The target is a thioredoxin family protein from Agrobacterium, and the binder is a nanobody; both chains are numbered sequentially from their first residue.

Target: MEGRRFAAWQSRFAIVDIAAEWCPFCKVIDDKILADPVIKKFLQKIALIKVDVTAMDASNLALLQHLKADGPPTVFVIDTATGHEVYGTRSVGNFDVPHLAGRLRALAA

Starting nanobody, the first parent sequence: QVQLQESGGGLVQAGGSLRLSCAVSGIIFSIYVMYWYRQAPGKQRELVAIILEDGTTKYADSAKGRFTISRDNTKNTVYLQMDNLKPEDTAVYYCNAASDAAAYWGQGTQVTVSS

Structure prediction before any mutation:
Amino acid sequence: MEGRRFAAWQSRFAIVDIAAEWCPFCKVIDDKILADPVIKKFLQKIALIKVDVTAMDASNLALLQHLKADGPPTVFVIDTATGHEVYGTRSVGNFDVPHLAGRLRALAA
Amino acid sequence: QVQLQESGGGLVQAGGSLRLSCAVSGIIFSIYVMYWYRQAPGKQRELVAIILEDGTTKYADSAKGRFTISRDNTKNTVYLQMDNLKPEDTAVYYCNAASDAAAYWGQGTQVTVSS
């Protein structure tokens, strides 16, 4: 996954955030949801990988197909040891802090 | 009640043209980003074209030069003009509207391009 080139590979989990400049809800994710104190606390221990698909080129469309995503906004968690999506963590379209926090809390189970 | 209703699909020979429409009701149309997606049998839905609130357009590489998205805010309608159609354009075409608060999908219209 292209976004895993950051040094965040050392954390157990990473949040994959599929976003684009033309995606209206993506600004809400960046400015409100990921900025929320509850979510920021999780981000101290969970890496954030932003996948920017603003350019609608063949490479980005292929990446979306590989990630099984229609497009932004899409957020899910991967287990960094396996590279696989953690079941039950995918949020597609509009969501809020309680929904994302619930997904992240479930990782400790 | 929000409704997105696609129309204009059908059967067309390769090299031909179709114009899809998506009529929208129940929202303030002018503040929504409008999208066309398509889904071929056995394949994942893929983004084709985008038109922003201000009329700025963006296209997937597969659509550039052949497809044109446009919107008419007085008719609450988004269009996809499809020219030089190819068999690989065969798919159900979906209209999608999104704002920072909400997103809605249409039910789709079938486009079939024969050789």

The structures and binding effects described here are all computed by models, and none of them has been measured.

The first mutant, p.Tyr35Leu/p.Ser99Arg/p.Ala102Asn, combined a change in CDR1 with two in CDR3. Computed binding went down sharply, and the parent sequence was kept. In the parent, the binder's Tyr35 lay against the target's Trp22, while Ser99 touched Pro24, Phe25 and Asn94 lightly and Ala102 grazed Asn94. The mutant gave no dependable placement on the target. Leucine lacks the aromatic ring that tyrosine offered Trp22, which may have contributed, though the three changes were not separated.

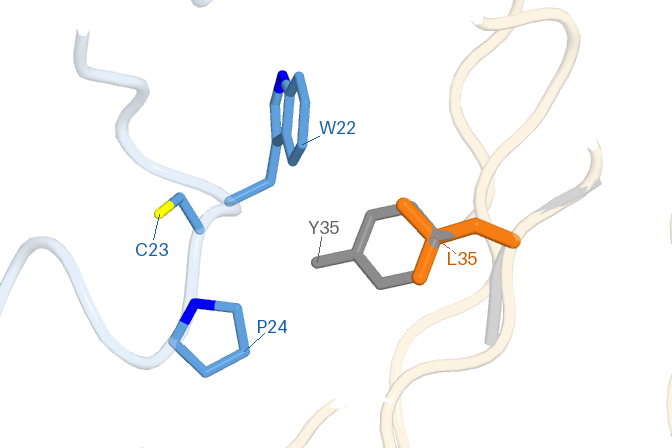
Binder change p.Tyr35Leu near target residues Trp22, Cys23 and Pro24, with the old side chain in gray, the new one in orange and the target in blue. In every panel, a dashed line is a polar contact in that particular model; the text follows the consensus of the predictions, so the two can differ.

Next came p.Glu53Asp/p.Lys58Arg/p.Ala98Lys/p.Ser99Thr, two changes in CDR2 and two in CDR3. This mutant is expected to reduce affinity greatly, so the parent sequence stayed. Binder Lys58 had rested on Trp22, Ala98 had brushed Pro24, Ser99 had made its light contacts, and Glu53 had no lasting contact. None of these could be traced reliably afterwards. The added positive charge of Lys98 beside Pro24 is one possible cause; the contacts do not single it out.

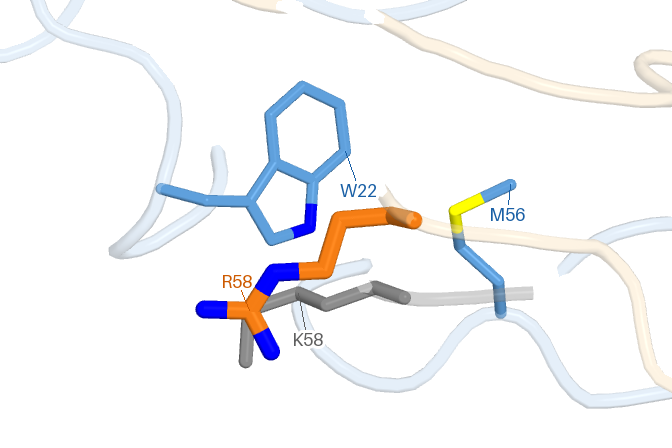
Binder change p.Lys58Arg beside target residues Trp22 and Met56.

The mutant p.Ile50Val/p.Ser99Arg paired CDR2 with CDR3. Computed binding fell by a large margin, leaving the parent sequence in place. Ile50 had sat against the target's Trp22 and Met56, and Ser99 on the edge of Pro24, Phe25 and Asn94. The modelled complex lost its reliable arrangement. Valine is smaller than isoleucine and arginine far larger than serine, so either change may have disturbed the fit.

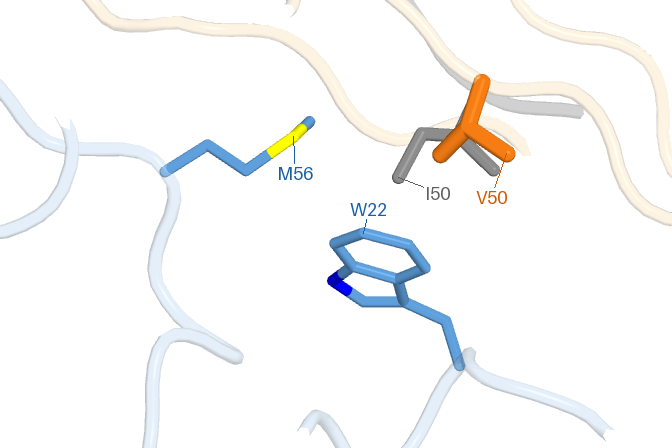
Binder change p.Ile50Val beside target residues Trp22 and Met56.

In p.Tyr35His/p.Ser99Asp/p.Asp100Phe, one CDR1 residue and two neighbours in CDR3 changed. Affinity is expected to drop severely, and the parent sequence was retained. The parent's Tyr35 contacted Trp22 and its Asp100 contacted Pro24; with the changes, the model offered no trustworthy interface. Phenylalanine replaced a small charged side chain with a bulky apolar one, a possible reason for the loss, but it was not tested alone.

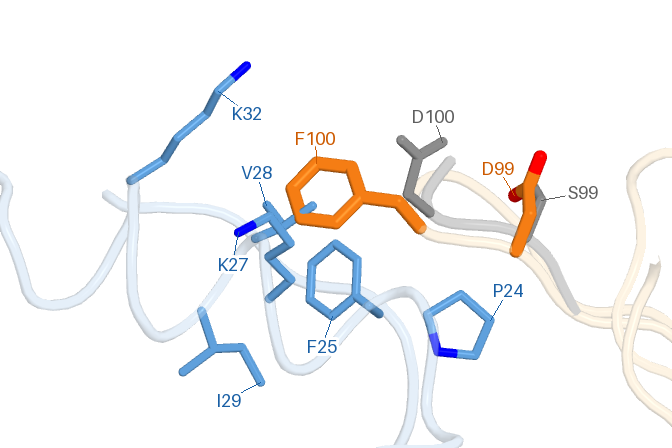
Binder changes p.Asp100Phe and p.Ser99Asp, laid onto the parent's pose, near target residues Pro24, Phe25, Lys27, Val28, Ile29 and Lys32.

The mutant p.Ile50His/p.Ser99Leu/p.Ala102Asn again joined CDR2 and CDR3. Its computed binding went down by a wide margin; the parent sequence was unchanged. Ile50 had covered Trp22 and Met56, whereas Ser99 and Ala102 had contributed only light touches. No firm binding arrangement was predicted for the replacements. Histidine is more polar than isoleucine, which probably suits the apolar side chain of Met56 less well.

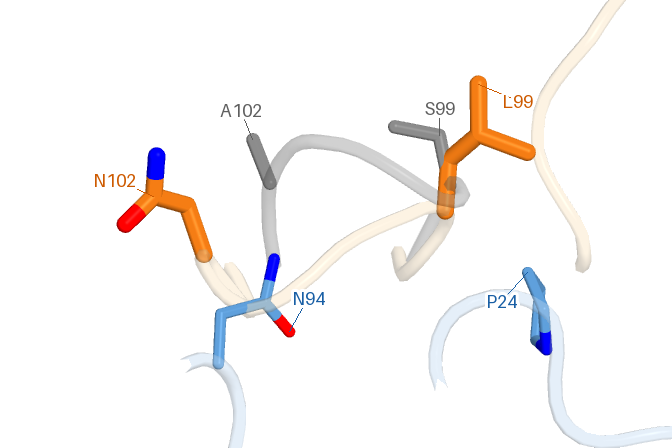
Binder changes p.Ser99Leu and p.Ala102Asn, laid onto the parent's pose, near target residues Pro24 and Asn94.

Two changes made up p.Val33Ser/p.Asp100Glu, in CDR1 and CDR3. Computed binding went up, and this mutant became the parent sequence. Ser33 kept only a slight touch on Pro24, where Val33 had made fuller contact. Glu100 held Pro24 and also reached Val28, plausibly because glutamate is longer than aspartate. Elsewhere, framework Gln44 gained contact with Gln65 and a hydrogen bond with Asp70, and Glu46 met Leu61. In exchange, Gln44 lost its hydrogen bonds to the backbone of Leu64 and Ala69, and Asp61 lost one to the backbone of Ala58. The pair was not split, so neither change earns sole credit.

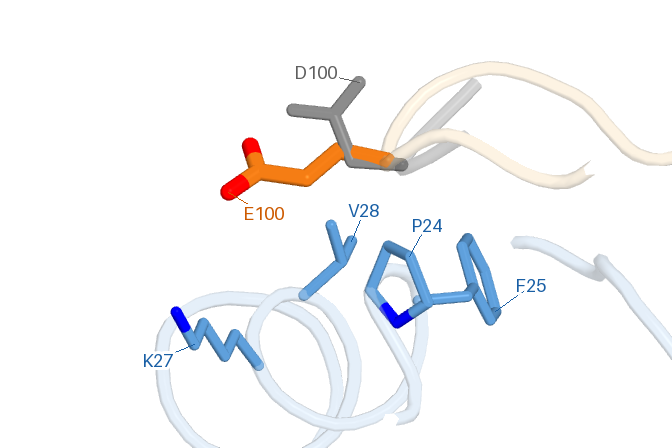
Binder change p.Asp100Glu near target residues Pro24, Phe25, Lys27 and Val28.

On the new parent sequence, p.Ala101Val/p.Ala102Ser/p.Ala103Arg altered three consecutive CDR3 residues. The combination is expected to reduce affinity greatly, and it was not carried forward. All three alanines had been near Asn94: Ala101 through a hydrogen bond from its own backbone, the others through faint contact. The mutant had no well-defined predicted interface. Three larger side chains in a row may have crowded this stretch, but the contacts cannot show which mattered.

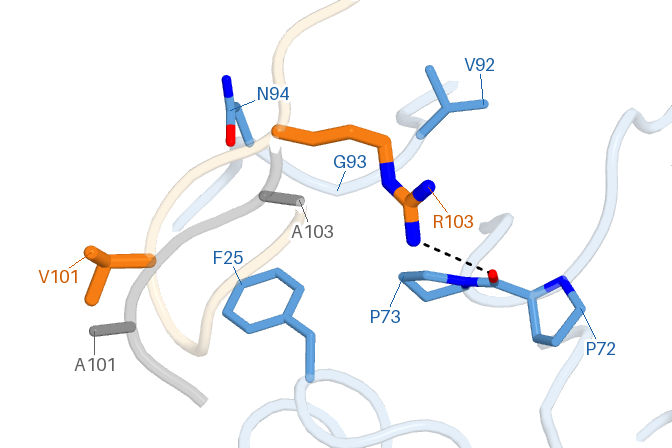
Binder changes p.Ala103Arg and p.Ala101Val near target residues Phe25, Pro72, Pro73, Val92, Gly93 and Asn94.

The mutant p.Tyr35Phe/p.Ile50Leu/p.Tyr59Asp/p.Glu100Asp spanned all three CDRs and returned position 100 to its original residue. Computed binding went down sharply, so the parent sequence stood. Tyr35 had rested on Trp22 and hydrogen-bonded to its backbone; Ile50 had covered Trp22 and Met56, Tyr59 had skimmed Met56, and Glu100 had touched Pro24 and Val28. These contacts were no longer dependably modelled. Phenylalanine keeps the ring but has no hydroxyl to replace that hydrogen bond, a likely cost among several.

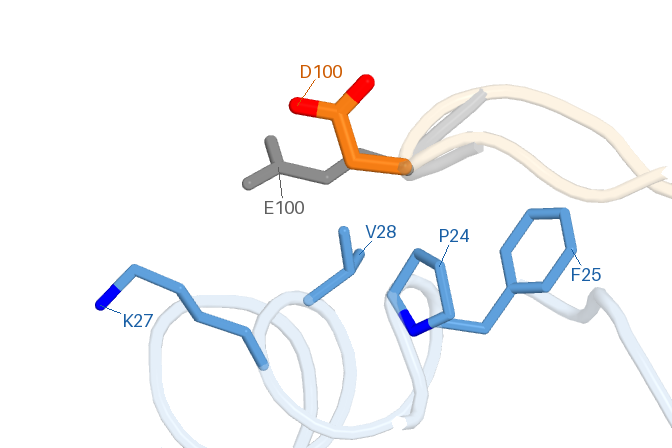
Binder change p.Glu100Asp near target residues Pro24, Phe25, Lys27 and Val28.

Three changes, p.Ser33Asp/p.Tyr35Thr/p.Ile50Val, fell in CDR1 and CDR2. The mutant is expected to bind far less tightly, and the parent sequence remained. Before, Ser33 had grazed Pro24 while Tyr35 and Ile50 had both held Trp22, with Ile50 also on Met56. Afterwards the placement could not be trusted. Threonine has no ring and valine is smaller than isoleucine, so less surface was probably available to Trp22.

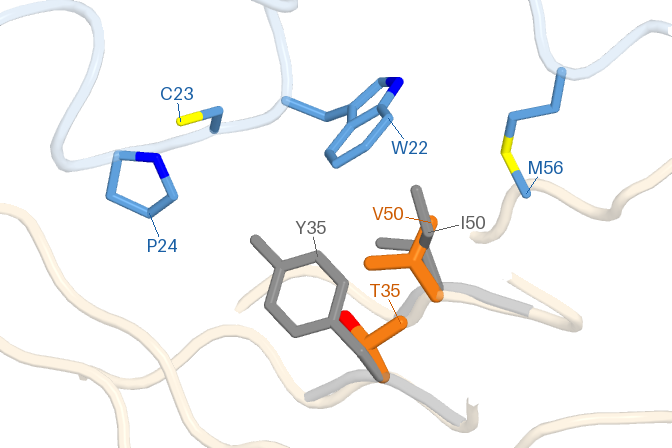
Binder changes p.Ile50Val and p.Tyr35Thr, laid onto the parent's pose, near target residues Trp22, Cys23, Pro24 and Met56.

The next mutant, p.Ile31Asp/p.Ala98Gln/p.Ala101Val/p.Ala103Arg, placed one change in CDR1 and three in CDR3. It raised computed binding and became the parent sequence. Arg103 met Pro73, Gly93 and Asn94, where Ala103 had only skimmed Asn94; its greater length plausibly explains the added reach. Gln98 stayed on Pro24, Val101 kept its backbone hydrogen bond to Asn94, and residue 31 had no steady target contact before or after. Tyr37 also gained contact with Asp70, and Gln44 a backbone hydrogen bond to Gln65. Val101 and Arg103 had both appeared in the failed triple change with Ser102, so their effect seems to depend on their companions.

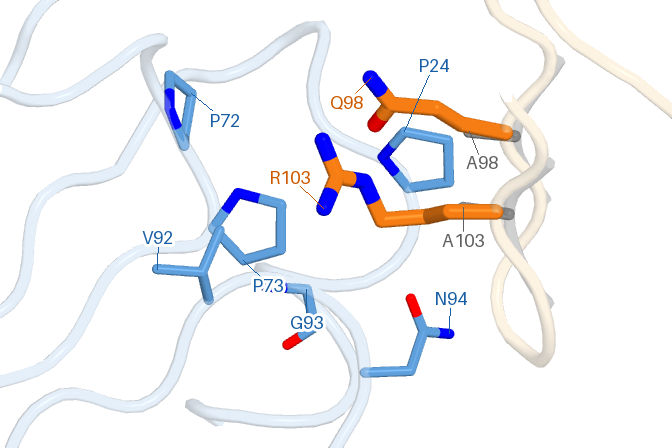
Binder changes p.Ala103Arg and p.Ala98Gln near target residues Pro24, Pro72, Pro73, Val92, Gly93 and Asn94.

Then p.Thr57Pro/p.Lys58Leu/p.Ser99Lys modified CDR2 and CDR3. Computed binding dropped heavily, and the parent sequence was kept. Lys58 had lain on Trp22 and Ser99 had lightly met Pro24, Phe25 and Asn94, while Thr57 had no steady contact. The model found no secure pose for the mutant. Leucine removed the positive charge at position 58 and lysine added one at 99; either may have hurt.

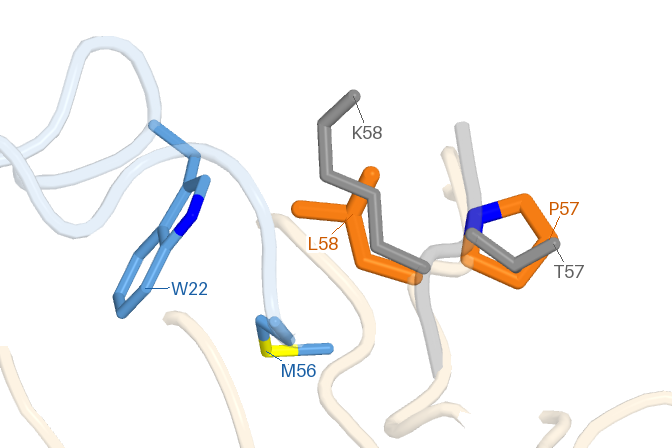
Binder changes p.Lys58Leu and p.Thr57Pro near target residues Trp22 and Met56.

The mutant p.Tyr35Ile/p.Lys58Tyr/p.Glu100Met/p.Val101Leu touched all three CDRs. It is expected to reduce affinity greatly, and the parent sequence stayed, although this time the interface could still be read. Ile35 merely brushed Trp22 and lost Tyr35's hydrogen bond to its backbone. Tyr58 still lay on Trp22, and Leu101 kept its backbone hydrogen bond to Asn94. Met100 held Pro24 and Val28 but lacked Glu100's backbone hydrogen bond to Asn94. Gln44 lost contacts with Ala69 and Asp70, and Arg45 no longer lay against Asp70; a new contact from Leu47 to Leu61 did not make up for this. Replacing an aromatic, hydrogen-bonding residue with an aliphatic one at 35 probably contributed.

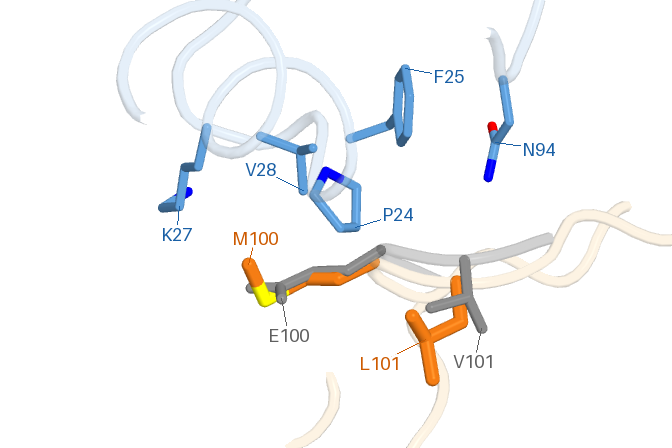
Binder changes p.Glu100Met and p.Val101Leu near target residues Pro24, Phe25, Lys27, Val28 and Asn94.

With p.Leu52Glu/p.Tyr59Arg/p.Ser99Gly/p.Val101Gly, two CDR2 and two CDR3 residues changed. Computed binding went down sharply, and the parent sequence was retained. Leu52 had touched Trp22 slightly, Tyr59 had done the same to Met56, and Val101 had supplied a backbone hydrogen bond to Asn94. No reliable interface survived. Glutamate put a charge where an apolar side chain had faced Trp22, one plausible fault among four changes.

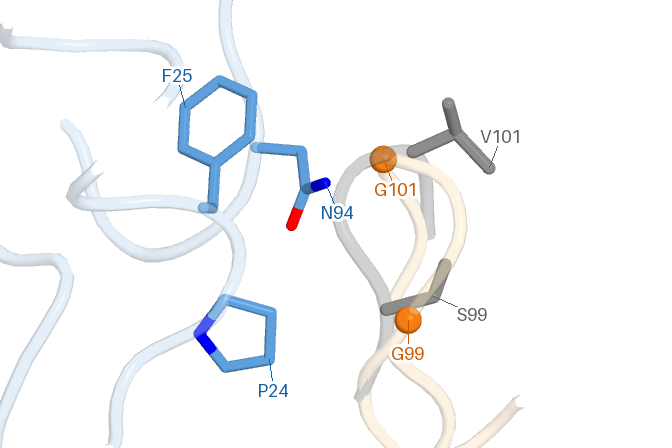
Binder changes p.Val101Gly and p.Ser99Gly, laid onto the parent's pose, near target residues Pro24, Phe25 and Asn94.

The mutant p.Ile50Leu/p.Lys58Arg/p.Arg103Tyr made two changes in CDR2 and one in CDR3. Computed binding went up, and it became the parent sequence. Leu50 kept Ile50's contacts with Trp22 and Met56. Arg58 stayed on Trp22 and added Met56, retaining the positive charge of lysine. Tyr103 held Pro73 and Gly93, exchanging Asn94 for Val92; its aromatic ring probably suits this largely apolar patch. Leu50 and Arg58 had each been part of earlier losing combinations, so neither was harmful in every setting. Which of the three changes drove the gain is unresolved.

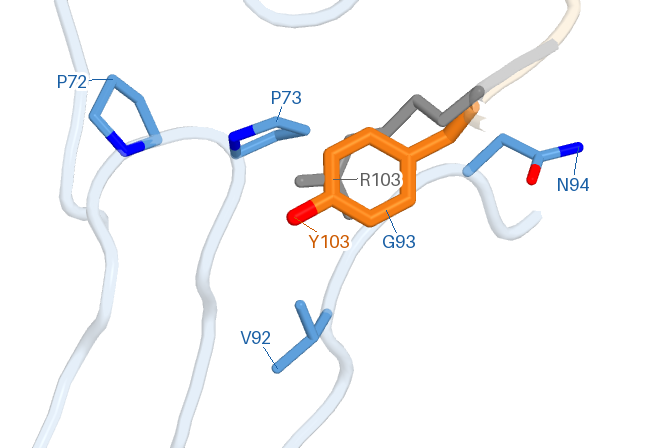
Binder change p.Arg103Tyr near target residues Pro72, Pro73, Val92, Gly93 and Asn94.

In p.Ser33Tyr/p.Leu50Ile/p.Arg58Phe, CDR1 and CDR2 changed together, with position 50 returning to isoleucine. Affinity is expected to fall greatly, and the parent sequence was kept. Tyr33 gained contact with Trp22 and fuller contact with Pro24, and Ile50 matched Leu50's contacts. Phe58, however, kept Trp22 but lost Met56, and Gln44 lost its backbone hydrogen bond to Gln65 and its contacts with Ala69 and Asp70. The extra aromatic contact evidently did not compensate in the model.

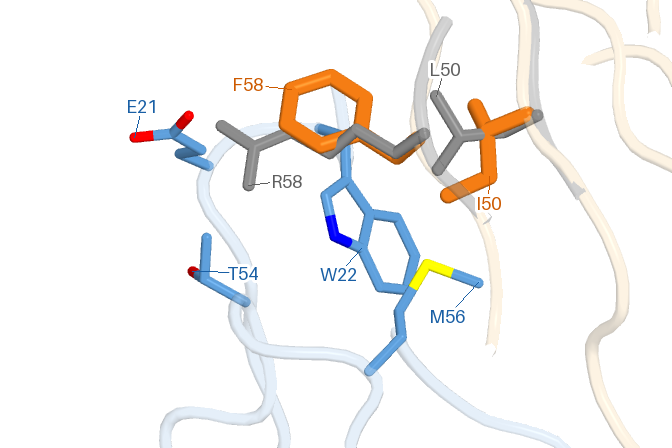
Binder changes p.Arg58Phe and p.Leu50Ile near target residues Glu21, Trp22, Thr54 and Met56.

The mutant p.Ser33Pro/p.Tyr35Ala/p.Ser99Gln changed CDR1 twice and CDR3 once. Computed binding went down by a large margin, so the parent sequence stood. Tyr35 had offered Trp22 both a ring and a hydrogen bond to its backbone, while Ser33 and Ser99 had made only marginal contacts around Pro24. The predicted complex was no longer dependable. Alanine is too small to replace tyrosine's contact surface, a probable part of the loss.

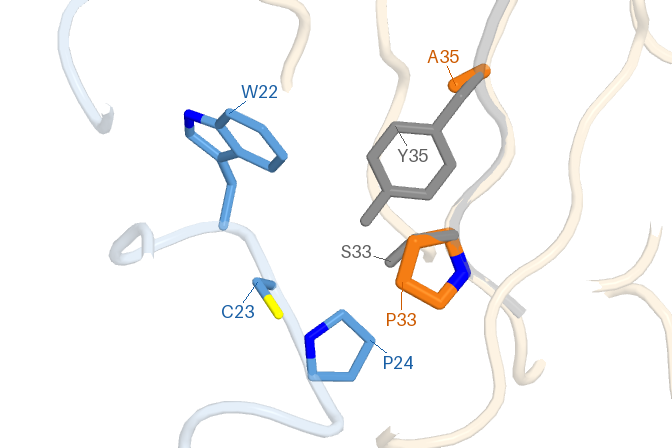
Binder changes p.Tyr35Ala and p.Ser33Pro, laid onto the parent's pose, near target residues Trp22, Cys23 and Pro24.

The best sequence overall was therefore the mutant that brought in Leu50, Arg58 and Tyr103, on top of Asp31, Ser33, Gln98, Glu100 and Val101. Its computed binding was far better than that of the starting nanobody.

Final nanobody: QVQLQESGGGLVQAGGSLRLSCAVSGIIFSDYSMYWYRQAPGKQRELVALILEDGTTRYADSAKGRFTISRDNTKNTVYLQMDNLKPEDTAVYYCNAQSEVAYYWGQGTQVTVSS

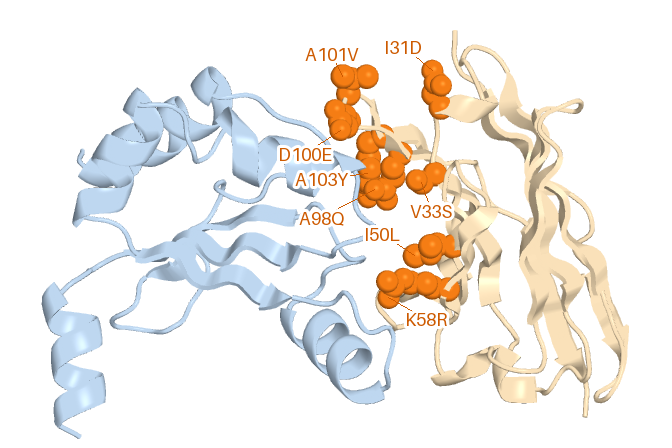
The whole final complex, with the target in pale blue, the nanobody in pale orange and the side chains that differ from the start as orange spheres.

Taken together, the predictions favor a binder that covers the target's Trp22 and Met56 with a mixed surface. Tyr35 should stay: every replacement tried there, whether aliphatic, polar or aromatic without the hydroxyl, came in a losing combination, though never alone. Position 50 favors a medium-sized aliphatic side chain, with leucine in the best design; valine and histidine appeared only in losses. At 58, a long, positively charged residue is favored, while leucine, tyrosine and phenylalanine all accompanied losses.

Around Pro24 and Val28, Glu100 is favored over aspartate, phenylalanine and methionine, and Gln98 is compatible with Pro24. A small serine is favored at 33, where aspartate, tyrosine and proline fared badly in combination. Ser99 is best left alone, since none of its many replacements appeared in a winning mutant, and the same caution applies to Ala102. Near Pro73, Val92 and Gly93, a large side chain at 103 is favored, with tyrosine in the best design. Framework Arg45, through its salt bridge with the target's Asp70, and Gln44, through its contacts with Gln65, Lys68, Ala69 and Asp70, are worth preserving, although neither was itself varied.